Target, HTH arsR-type domain-containing protein: MKSLLHPSLDTITVEQVLYALSEPTRLAIFKQLYACQQERNCSFFSDLGQKNNLSHHFKILRESGIIHVRIEGRQRFISLRQAELDKKFSGLLIAIYKNS

Starting nanobody, numbered sequentially along its chain: QVQLQESGGGLVQPGSSLRLSCAASGFTFDDGDMHWVRQAPGKGPEWVSIIDDEGVVTNYATSVKGRFSISRDNPSKTLYLQMNSLRPEDSAVYYCARGLVFNDSSSNVLDDFSYRGQGTQVTVSS

Predicted structure:
Amino acid sequence: MKSLLHPSLDTITVEQVLYALSEPTRLAIFKQLYACQQERNCSFFSDLGQKNNLSHHFKILRESGIIHVRIEGRQRFISLRQAELDKKFSGLLIAIYKNS
Amino acid sequence: QVQLQESGGGLVQPGSSLRLSCAASGFTFDDGDMHWVRQAPGKGPEWVSIIDDEGVVTNYATSVKGRFSISRDNPSKTLYLQMNSLRPEDSAVYYCARGLVFNDSSSNVLDDFSYRGQGTQVTVSS
């Protein structure tokens, strides 16, 4: 079964991570995922924007390596690639979370 | 202005094939999921299929798996549904729809999308 393209950890750069999190809505999505520590369907974020805007933001977050997106049935499920990113960029995500 | 226009429906015999098309305009087509939804007379809308923004991930309702194939052509902003081995129970108005789905158990599934078309009638009659 095919899945959405997610960049391999080796190709993710700090510049890409900072770019992805520099926009207020994407930062808010990150903070909610960091706080909840679990996969959420996309409706969890419905208060953060309109559906088309959220779809765009999820795409940027996925292509930048921040989130994993899984399609099941007709819905998207979103989780933070935290363990991988913490391994590559020690202390980066918690610093962003605490200071934003 | 956002528009989704379905075409390709018709009256066919059981076992026939049809290919539905959906032409899109007025939004960034390649930046979101597309769906097919159908509604038979006297019944609620039934979700049929999803395809992701890149055309890589597809899923189908159990009732159509193995018979229907969803595809998209992002350069031409067109969504397709290839329907093979049609059955009388496939008779419905078929709608293309755009957007994230927040409520997969809604009885009015068409209203959960950002955009939807006006539909094309498919009738399978023995």
């Amino acid at each position: 079964m095919k899945s959405l393209l997610h960049p391999s950890l080796d190709t993710i750069t700090v510049e890409q991570v900072l770019y992805a999190l520099s926009e207020p809505t994407r930062l808010a999505i990150f903070k909610q995922l960091y706080a909840c520590q679990q996969e959420r369907n996309c409706s969890f974020f419905s208060d953060l924007g309109q559906k088309n805007n959220l779809s765009h933001h999820f795409k940027i977050l996925r292509e930048s390596g921040i989130i994993h997106v899984r399609i099941e049935g007709r819905q998207r499920f979103i989780s933070l690639r935290q363990a991988e990113l913490d391994k590559k960029f020690s202390g980066l995500l918690i610093a962003i979370y605490k200071n934003s | 202005q956002v528009q989704l226009q379905e075409s390709g429906g018709g009256l066919v015999q059981p076992g026939s094939s049809l290919r539905l098309s959906c032409a899109a305009s007025g939004f960034t087509f390649d930046d979101g999921d597309m769906h097919w939804v159908r509604q038979a007379p006297g019944k609620g809308p039934e979700w049929v299929s999803i395809i992701d923004d890149e055309g890589v991930v597809t899923n189908y309702a159990t009732s159509v798996k193995g018979r229907f194939s969803i595809s998209r052509d992002n350069p031409s902003k067109t969504l397709y549904l290839q329907m093979n081995s049609l059955r009388p129970e496939d008779s419905a108005v078929y709608y293309c729809a755009r957007g994230l789905v927040f409520n997969d158990s809604s009885s009015n599934v068409l209203d959960d999308f950002s955009y939807r078309g006006q539909g094309t009638q498919v009738t399978v009659s023995s």

All structures and binding outcomes here are computational predictions, and none comes from an assay.

## Mutant 1

Q: Would H35W+E54Y+N59F disrupt binding to the target?

A: Yes, predicted binding is severely disrupted. In the starting nanobody, Glu54 forms salt bridges with target Lys59 and Arg62, Asn59 hydrogen-bonds to the backbone of target Gly73, and His35 grazes target Arg74. Three bulky aromatics may crowd the site while removing polar contacts, but the mutant has no reliable pose to confirm this. The starting design remains the parent sequence.

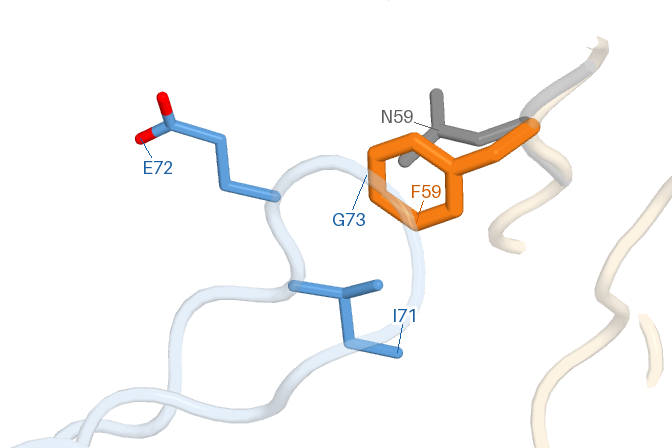
N59F laid onto the parent's pose, with the old side chain gray, the new one orange, and target Ile71, Glu72 and Gly73 blue. In every panel, a dashed line is a polar contact in that particular model; a bond that most other predictions lack is treated as absent in the text.

## Mutant 2

Q: Is V56W+L100R an upgrade over the parent sequence for binding?

A: No, it is predicted to be a steep downgrade. Binder Val56 rests against target Lys2, while Leu100 in CDR3 nestles among target Cys42, Lys51, Leu54, Ser55, Phe58 and Arg76. Arginine plausibly suits this greasy, positively bordered pocket poorly, though the mutant cannot be placed confidently and either mutation could be responsible.

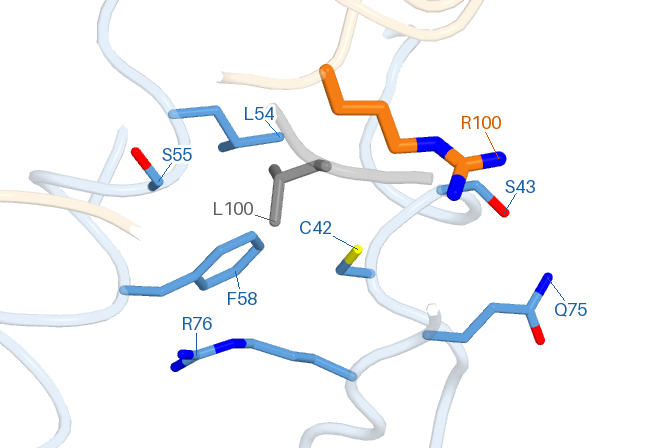
L100R beside target Cys42, Leu54, Phe58 and Arg76.

## Mutant 3

Q: Does the F102H mutant outperform the parent sequence at binding?

A: No, it is predicted to underperform badly. Phe102 in CDR3 lies against target Cys42, Ser43, Ser46 and Lys51. Histidine alone leaves no convincing bound arrangement, which suggests that this patch needs a large nonpolar ring.

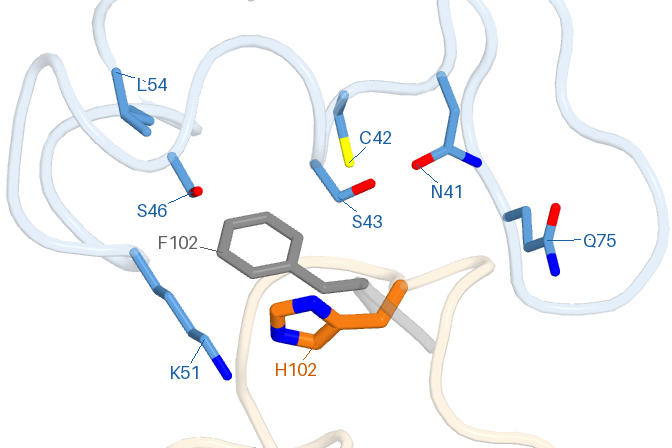
F102H among target Cys42, Ser43, Ser46 and Lys51.

## Mutant 4

Q: Does binding rise after D53Q+F102H+N103V?

A: No, predicted binding falls sharply. Asp53 in CDR2 pairs with target Lys59, Arg62 and Arg76 through a charge that glutamine lacks, while binder Asn103 hardly meets the target. No dependable pose emerges, and since F102H is so damaging alone, the other two mutations cannot be judged.

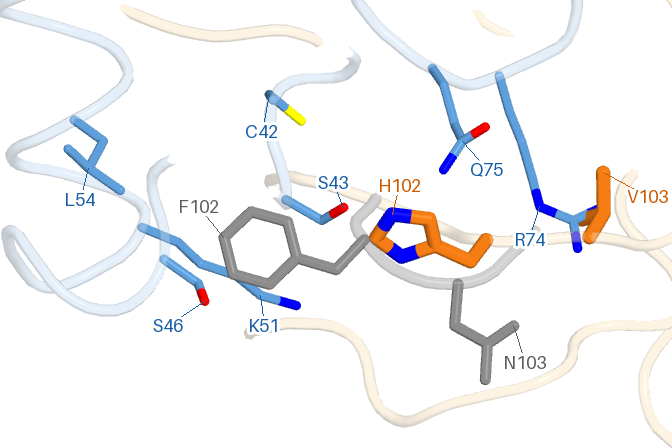
F102H+N103V laid onto the parent's pose, near target Cys42, Lys51, Arg74 and Gln75.

## Mutant 5

Q: Would R98K+L100W+F113Y likely compromise the binder's hold on the target?

A: Unlikely; the hold is predicted to tighten. In CDR3, Phe113 only brushes target Lys51, whereas Tyr113 hydrogen-bonds to target Arg74, against which binder His35 now also settles. Binder Trp100 keeps target Cys42, Ser55, Phe58 and Arg76 but gives up Lys51 and Leu54, and binder Lys98 makes no lasting contact. The added hydroxyl may explain the gain, although the three mutations arrive together. This mutant becomes the parent sequence.

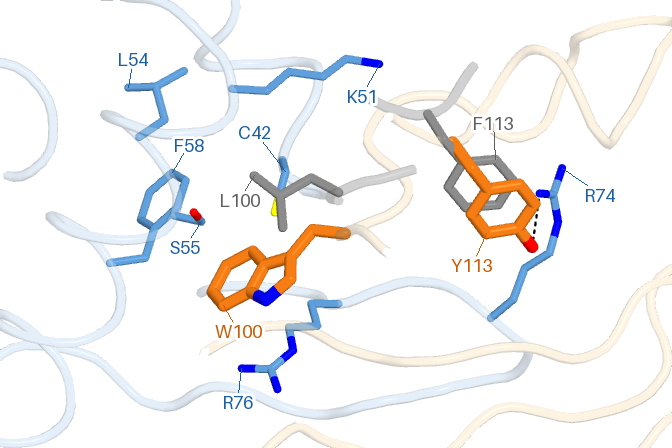
L100W+F113Y with target Cys42, Lys51, Phe58, Arg74 and Arg76.

## Mutant 6

Q: What does V57Q+N59L do to affinity for the target?

A: It reduces the predicted affinity. In CDR2, Gln57 keeps valine's contacts with target Ser3 and Ile71 but loses Leu4. Binder Leu59 still touches target Gly73, yet its side chain cannot hydrogen-bond to the backbone as asparagine does. Either mismatch in polarity could account for the decline.

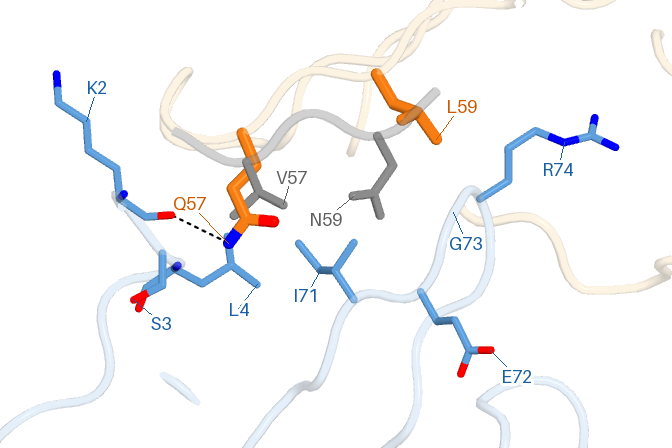
V57Q+N59L near target Ser3, Leu4, Ile71 and Gly73.

## Mutant 7

Q: Would K98R disrupt binding to the target?

A: Yes, modelled binding is heavily disrupted. Neither lysine nor arginine at this CDR3 position holds a steady contact with the target, so the contacts do not explain the drop. The parent sequence keeps Lys98.

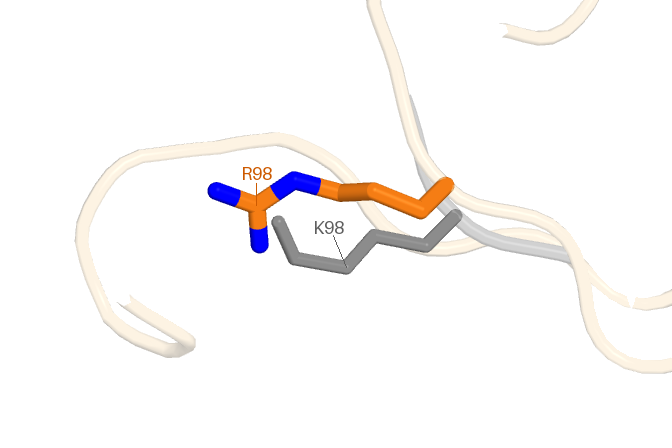
K98R, with no target residue close enough to be drawn.

## Mutant 8

Q: Is W100E+V101P+S114D an upgrade over the parent sequence for binding?

A: No, the prediction is a major downgrade. In CDR3, Trp100 covers target Cys42 and Phe58, Val101 leans on target Arg74 and Gln75, and Ser114 skims target Asn52. Glutamate would bring charge into a largely nonpolar pocket, and proline could distort the loop. Both remain conjecture without a trustworthy pose.

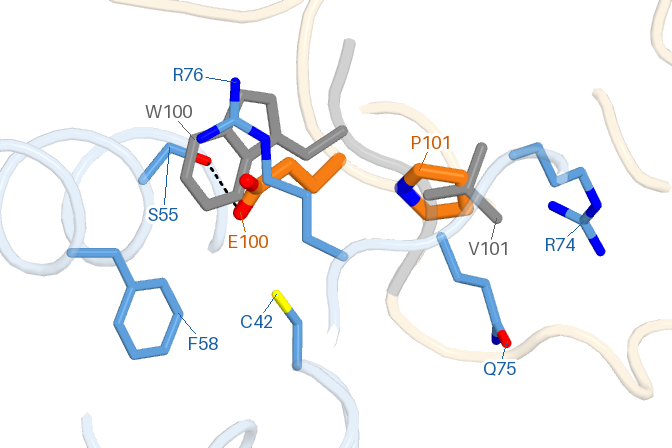
W100E+V101P beside target Cys42, Phe58, Arg74 and Gln75.

## Mutant 9

Q: Does the V101L mutant outperform the parent sequence at binding?

A: No, it is expected to underperform. Binder Val101 touches both Arg74 and Gln75 of the target, while leucine retains only Arg74. Both side chains are hydrophobic, so the difference probably lies in shape, with the shorter, beta-branched valine fitting better.

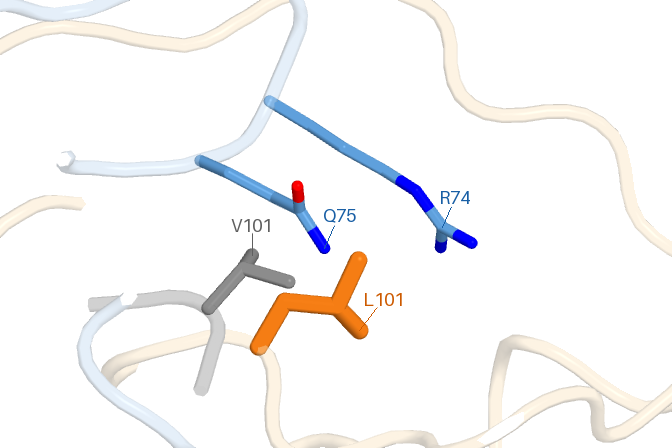
V101L next to target Arg74 and Gln75.

## Mutant 10

Q: Does binding rise after D53E+W100L?

A: Yes, computed binding rises. Binder Asp53 forms salt bridges with target Lys59 and Arg76, whereas the longer Glu53 bridges Arg62 and Arg76 while lying along Lys59. The restored binder Leu100 regains target Leu54 and a backbone hydrogen bond to Lys51. Longer reach and a better pocket fit may both contribute. The parent sequence now carries D53E+R98K+F113Y relative to the start.

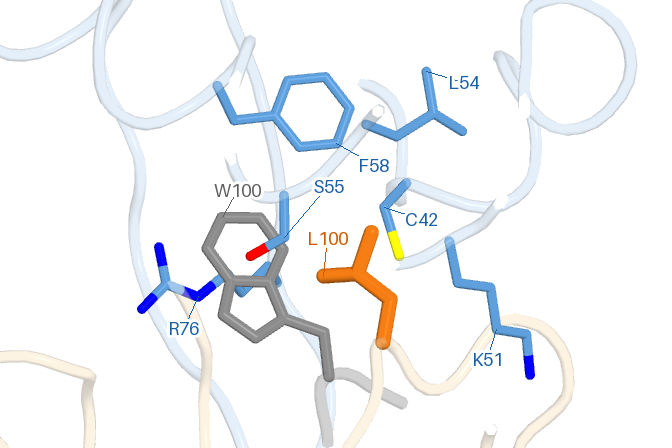
W100L among target Cys42, Lys51, Leu54, Ser55 and Phe58.

## Mutant 11

Q: Would E53T+F102L likely compromise the binder's hold on the target?

A: Yes, the modelled hold is greatly weakened. Binder Thr53, short and neutral, loses the salt bridges to target Arg62 and Arg76. Binder Leu102 keeps target Cys42, Ser43 and Lys51 but no longer reaches Ser46 or Leu54. Lost charge pairing and thinner packing are both plausible causes.

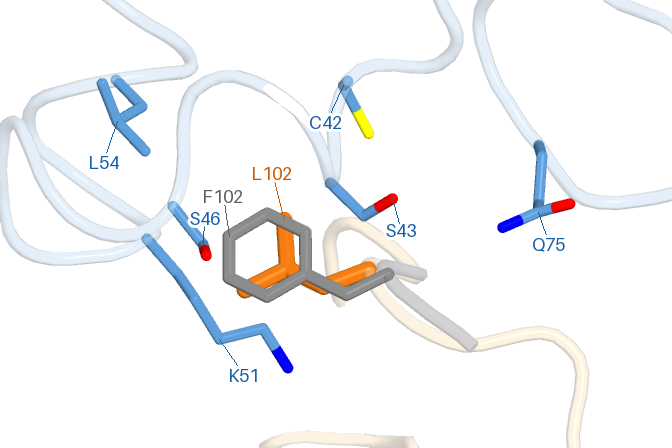
F102L with target Cys42, Ser43, Ser46, Lys51 and Leu54.

## Mutant 12

Q: What does H35D+D112E do to affinity for the target?

A: It greatly reduces the expected affinity. His35 in CDR1 sits against target Arg74, which aspartate scarcely reaches. In CDR3, Asp112 forms a salt bridge with the same arginine, but Glu112 pairs with target Lys51 instead. Both mutations thus withdraw contacts from Arg74, suggesting that the placement of an acid matters more than added negative charge.

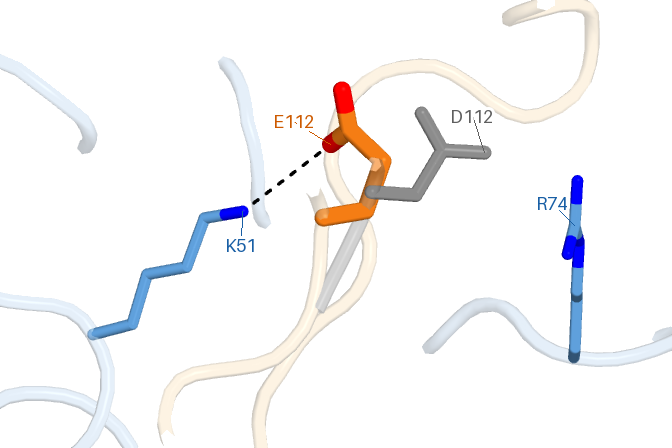
D112E with target Lys51 and Arg74.

## Mutant 13

Q: Would D33N+V57Y disrupt binding to the target?

A: Yes, a severe disruption is predicted. Asp33 in CDR1 makes a salt bridge with target Arg76, and Val57 in CDR2 tucks against target Ser3, Leu4 and Ile71. Asparagine removes the charge and tyrosine may be too large, but the mutant's placement is too uncertain to tell which matters.

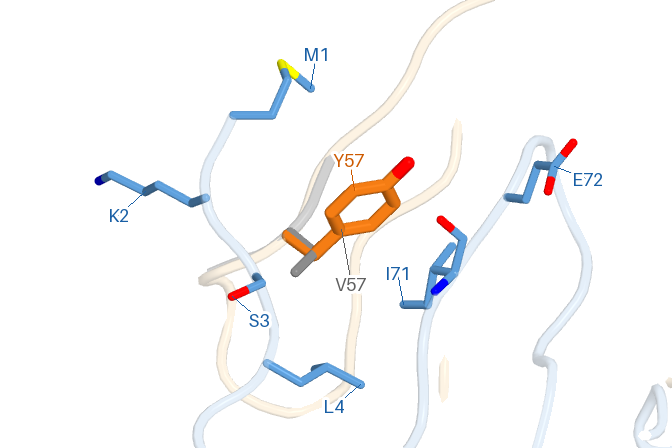
V57Y laid onto the parent's pose, near target Ser3, Leu4 and Ile71.

## Mutant 14

Q: Is I50W+E53Y+V101E an upgrade over the parent sequence for binding?

A: No, it is a large downgrade in predicted binding. Binder Ile50 and Val101 both press against target Arg74, and binder Glu53 pairs with target Arg62 and Arg76. No credible complex emerges for the mutant. Extra bulk at 50, lost charge at 53 and new charge at 101 could each be at fault.

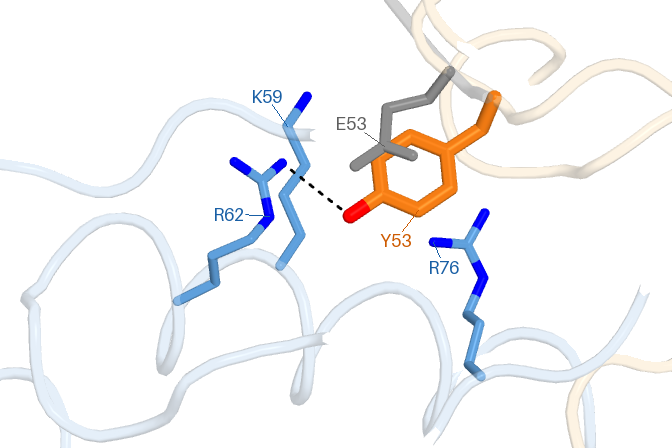
E53Y beside target Lys59, Arg62 and Arg76.

## Mutant 15

Q: Does K98R, made in the current parent sequence, outperform that parent at binding?

A: Yes, it is predicted to outperform it. Binder Lys98 hydrogen-bonds to target Asn52, which Arg98 only grazes, while binder Asp31 gains a hydrogen bond to target His56. This exchange does not clearly explain the gain. The same mutation fares badly alongside binder Asp53 and Trp100 in mutant 7, so its effect appears to depend on context. Arg98 is carried forward.

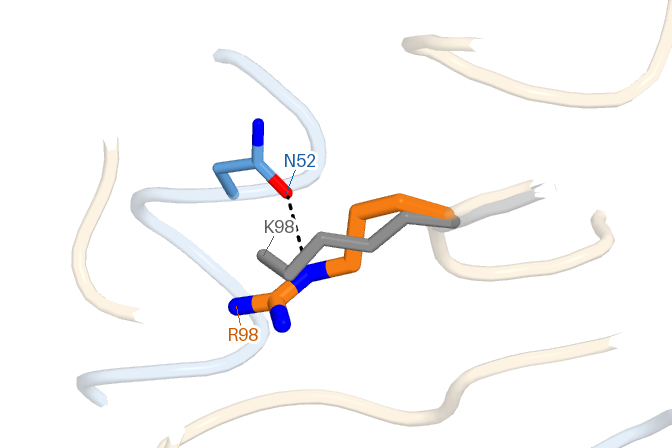
K98R near target Asn52.

## Mutant 16

Q: Does binding rise after Y113Q?

A: No, modelled binding falls steeply. Binder Tyr113 hydrogen-bonds to target Arg74, and although glutamine can also form hydrogen bonds, the mutant finds no reliable pose. The starting design docks with phenylalanine here, so the aromatic ring itself may help support CDR3.

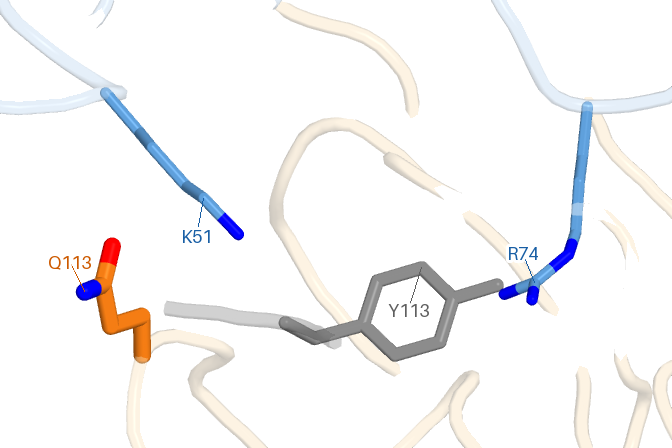
Y113Q laid onto the parent's pose, with target Lys51 and Arg74.

## Mutant 17

Q: Would L100N+D104Y likely compromise the binder's hold on the target?

A: Yes, the hold is expected to suffer greatly. Binder Leu100 fills the pocket lined by target Cys42, Leu54 and Phe58, and binder Asp104 forms a salt bridge with target Arg74. The mutations presumably sacrifice both nonpolar packing and an ion pair, though no firm pose is available to check.

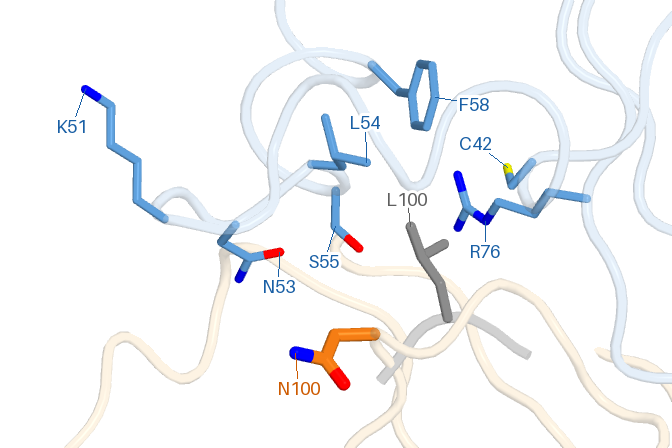
L100N among target Cys42, Lys51, Leu54 and Phe58.

## Mutant 18

Q: What does V57T+L100E+S114D do to affinity for the target?

A: It sharply reduces the computed affinity. Binder Glu100 hydrogen-bonds to target Ser55 and touches Arg76, but abandons Cys42, Leu54 and Phe58. Binder Thr57 loses target Ser3, while binder Asp114 gains a salt bridge to target Lys51. The new polar contacts apparently fail to repay the lost packing.

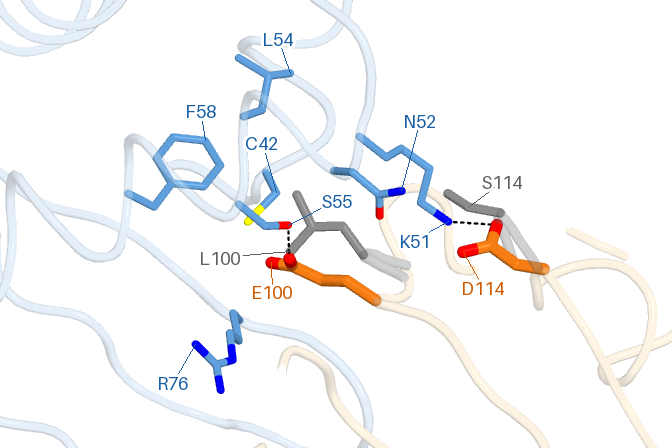
L100E+S114D with target Cys42, Lys51, Leu54, Ser55, Phe58 and Arg76.

## Mutant 19

Q: Would H35D+S114E disrupt binding to the target?

A: Yes, predicted binding is badly disrupted. Binder His35 rests on target Arg74, and binder Ser114 lies at the fringe of target Lys51 and Asn52. Despite these positive neighbours, the two acids yield no dependable pose. Mutant 12 shares H35D, which makes it a suspect, but it is never tested alone.

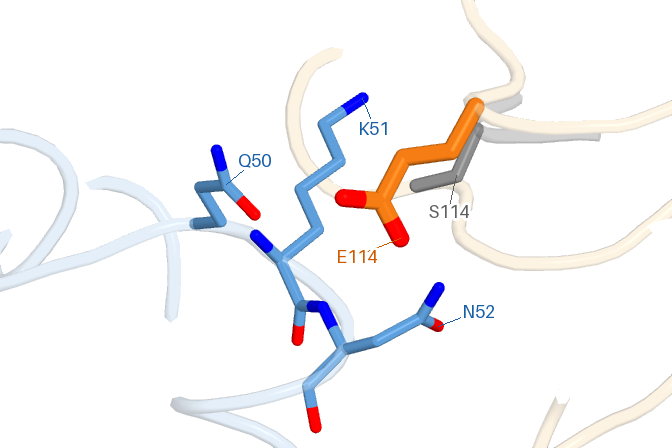
S114E laid onto the parent's pose, near target Gln50, Lys51 and Asn52.

## What the target wants

The best design is mutant 15, which differs from the start by D53E+F113Y and is predicted to bind far better, with a confidently modelled interface.

Its sequence: QVQLQESGGGLVQPGSSLRLSCAASGFTFDDGDMHWVRQAPGKGPEWVSIIDEEGVVTNYATSVKGRFSISRDNPSKTLYLQMNSLRPEDSAVYYCARGLVFNDSSSNVLDDYSYRGQGTQVTVSS

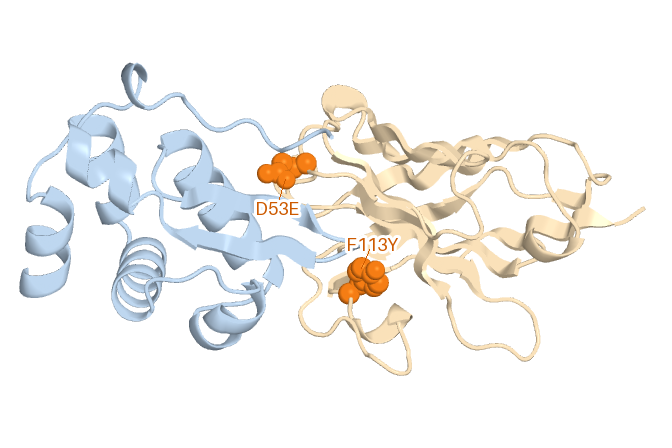
The whole final complex, with the target pale blue, the binder pale orange, and the side chains of D53E+F113Y as orange spheres.

The predictions favor a hydrophobic core in CDR3. Binder Leu100 fills the pocket at target Cys42, Leu54 and Phe58, Val101 fits against target Arg74 and Gln75, and Phe102 covers the patch around target Ser43 and Ser46. Single mutations support valine over leucine at 101 and phenylalanine over histidine at 102. Position 100 tolerates tryptophan, while every mutant with a polar or charged residue there fares far worse, though always alongside other mutations.

Around that core, the predictions favor well-placed acids facing the target's arginines: binder Asp33 at Arg76, Glu53 at Arg62 and Arg76, Glu54 at Arg62, and Asp104 and Asp112 at Arg74. Target Arg74 also draws packing from binder His35, Trp47 and Ile50 and a hydrogen bond from Tyr113, where glutamine is a poor substitute. In CDR2, compact Val57 and hydrogen-bonding Asn59 appear worth keeping.

The predictions argue against neutralizing the paired acids, crowding CDR2 with large aromatics, or trading packing for extra negative charge. They also favor retesting a mutation when the surrounding sequence changes, since even the choice between lysine and arginine at binder position 98 can reverse.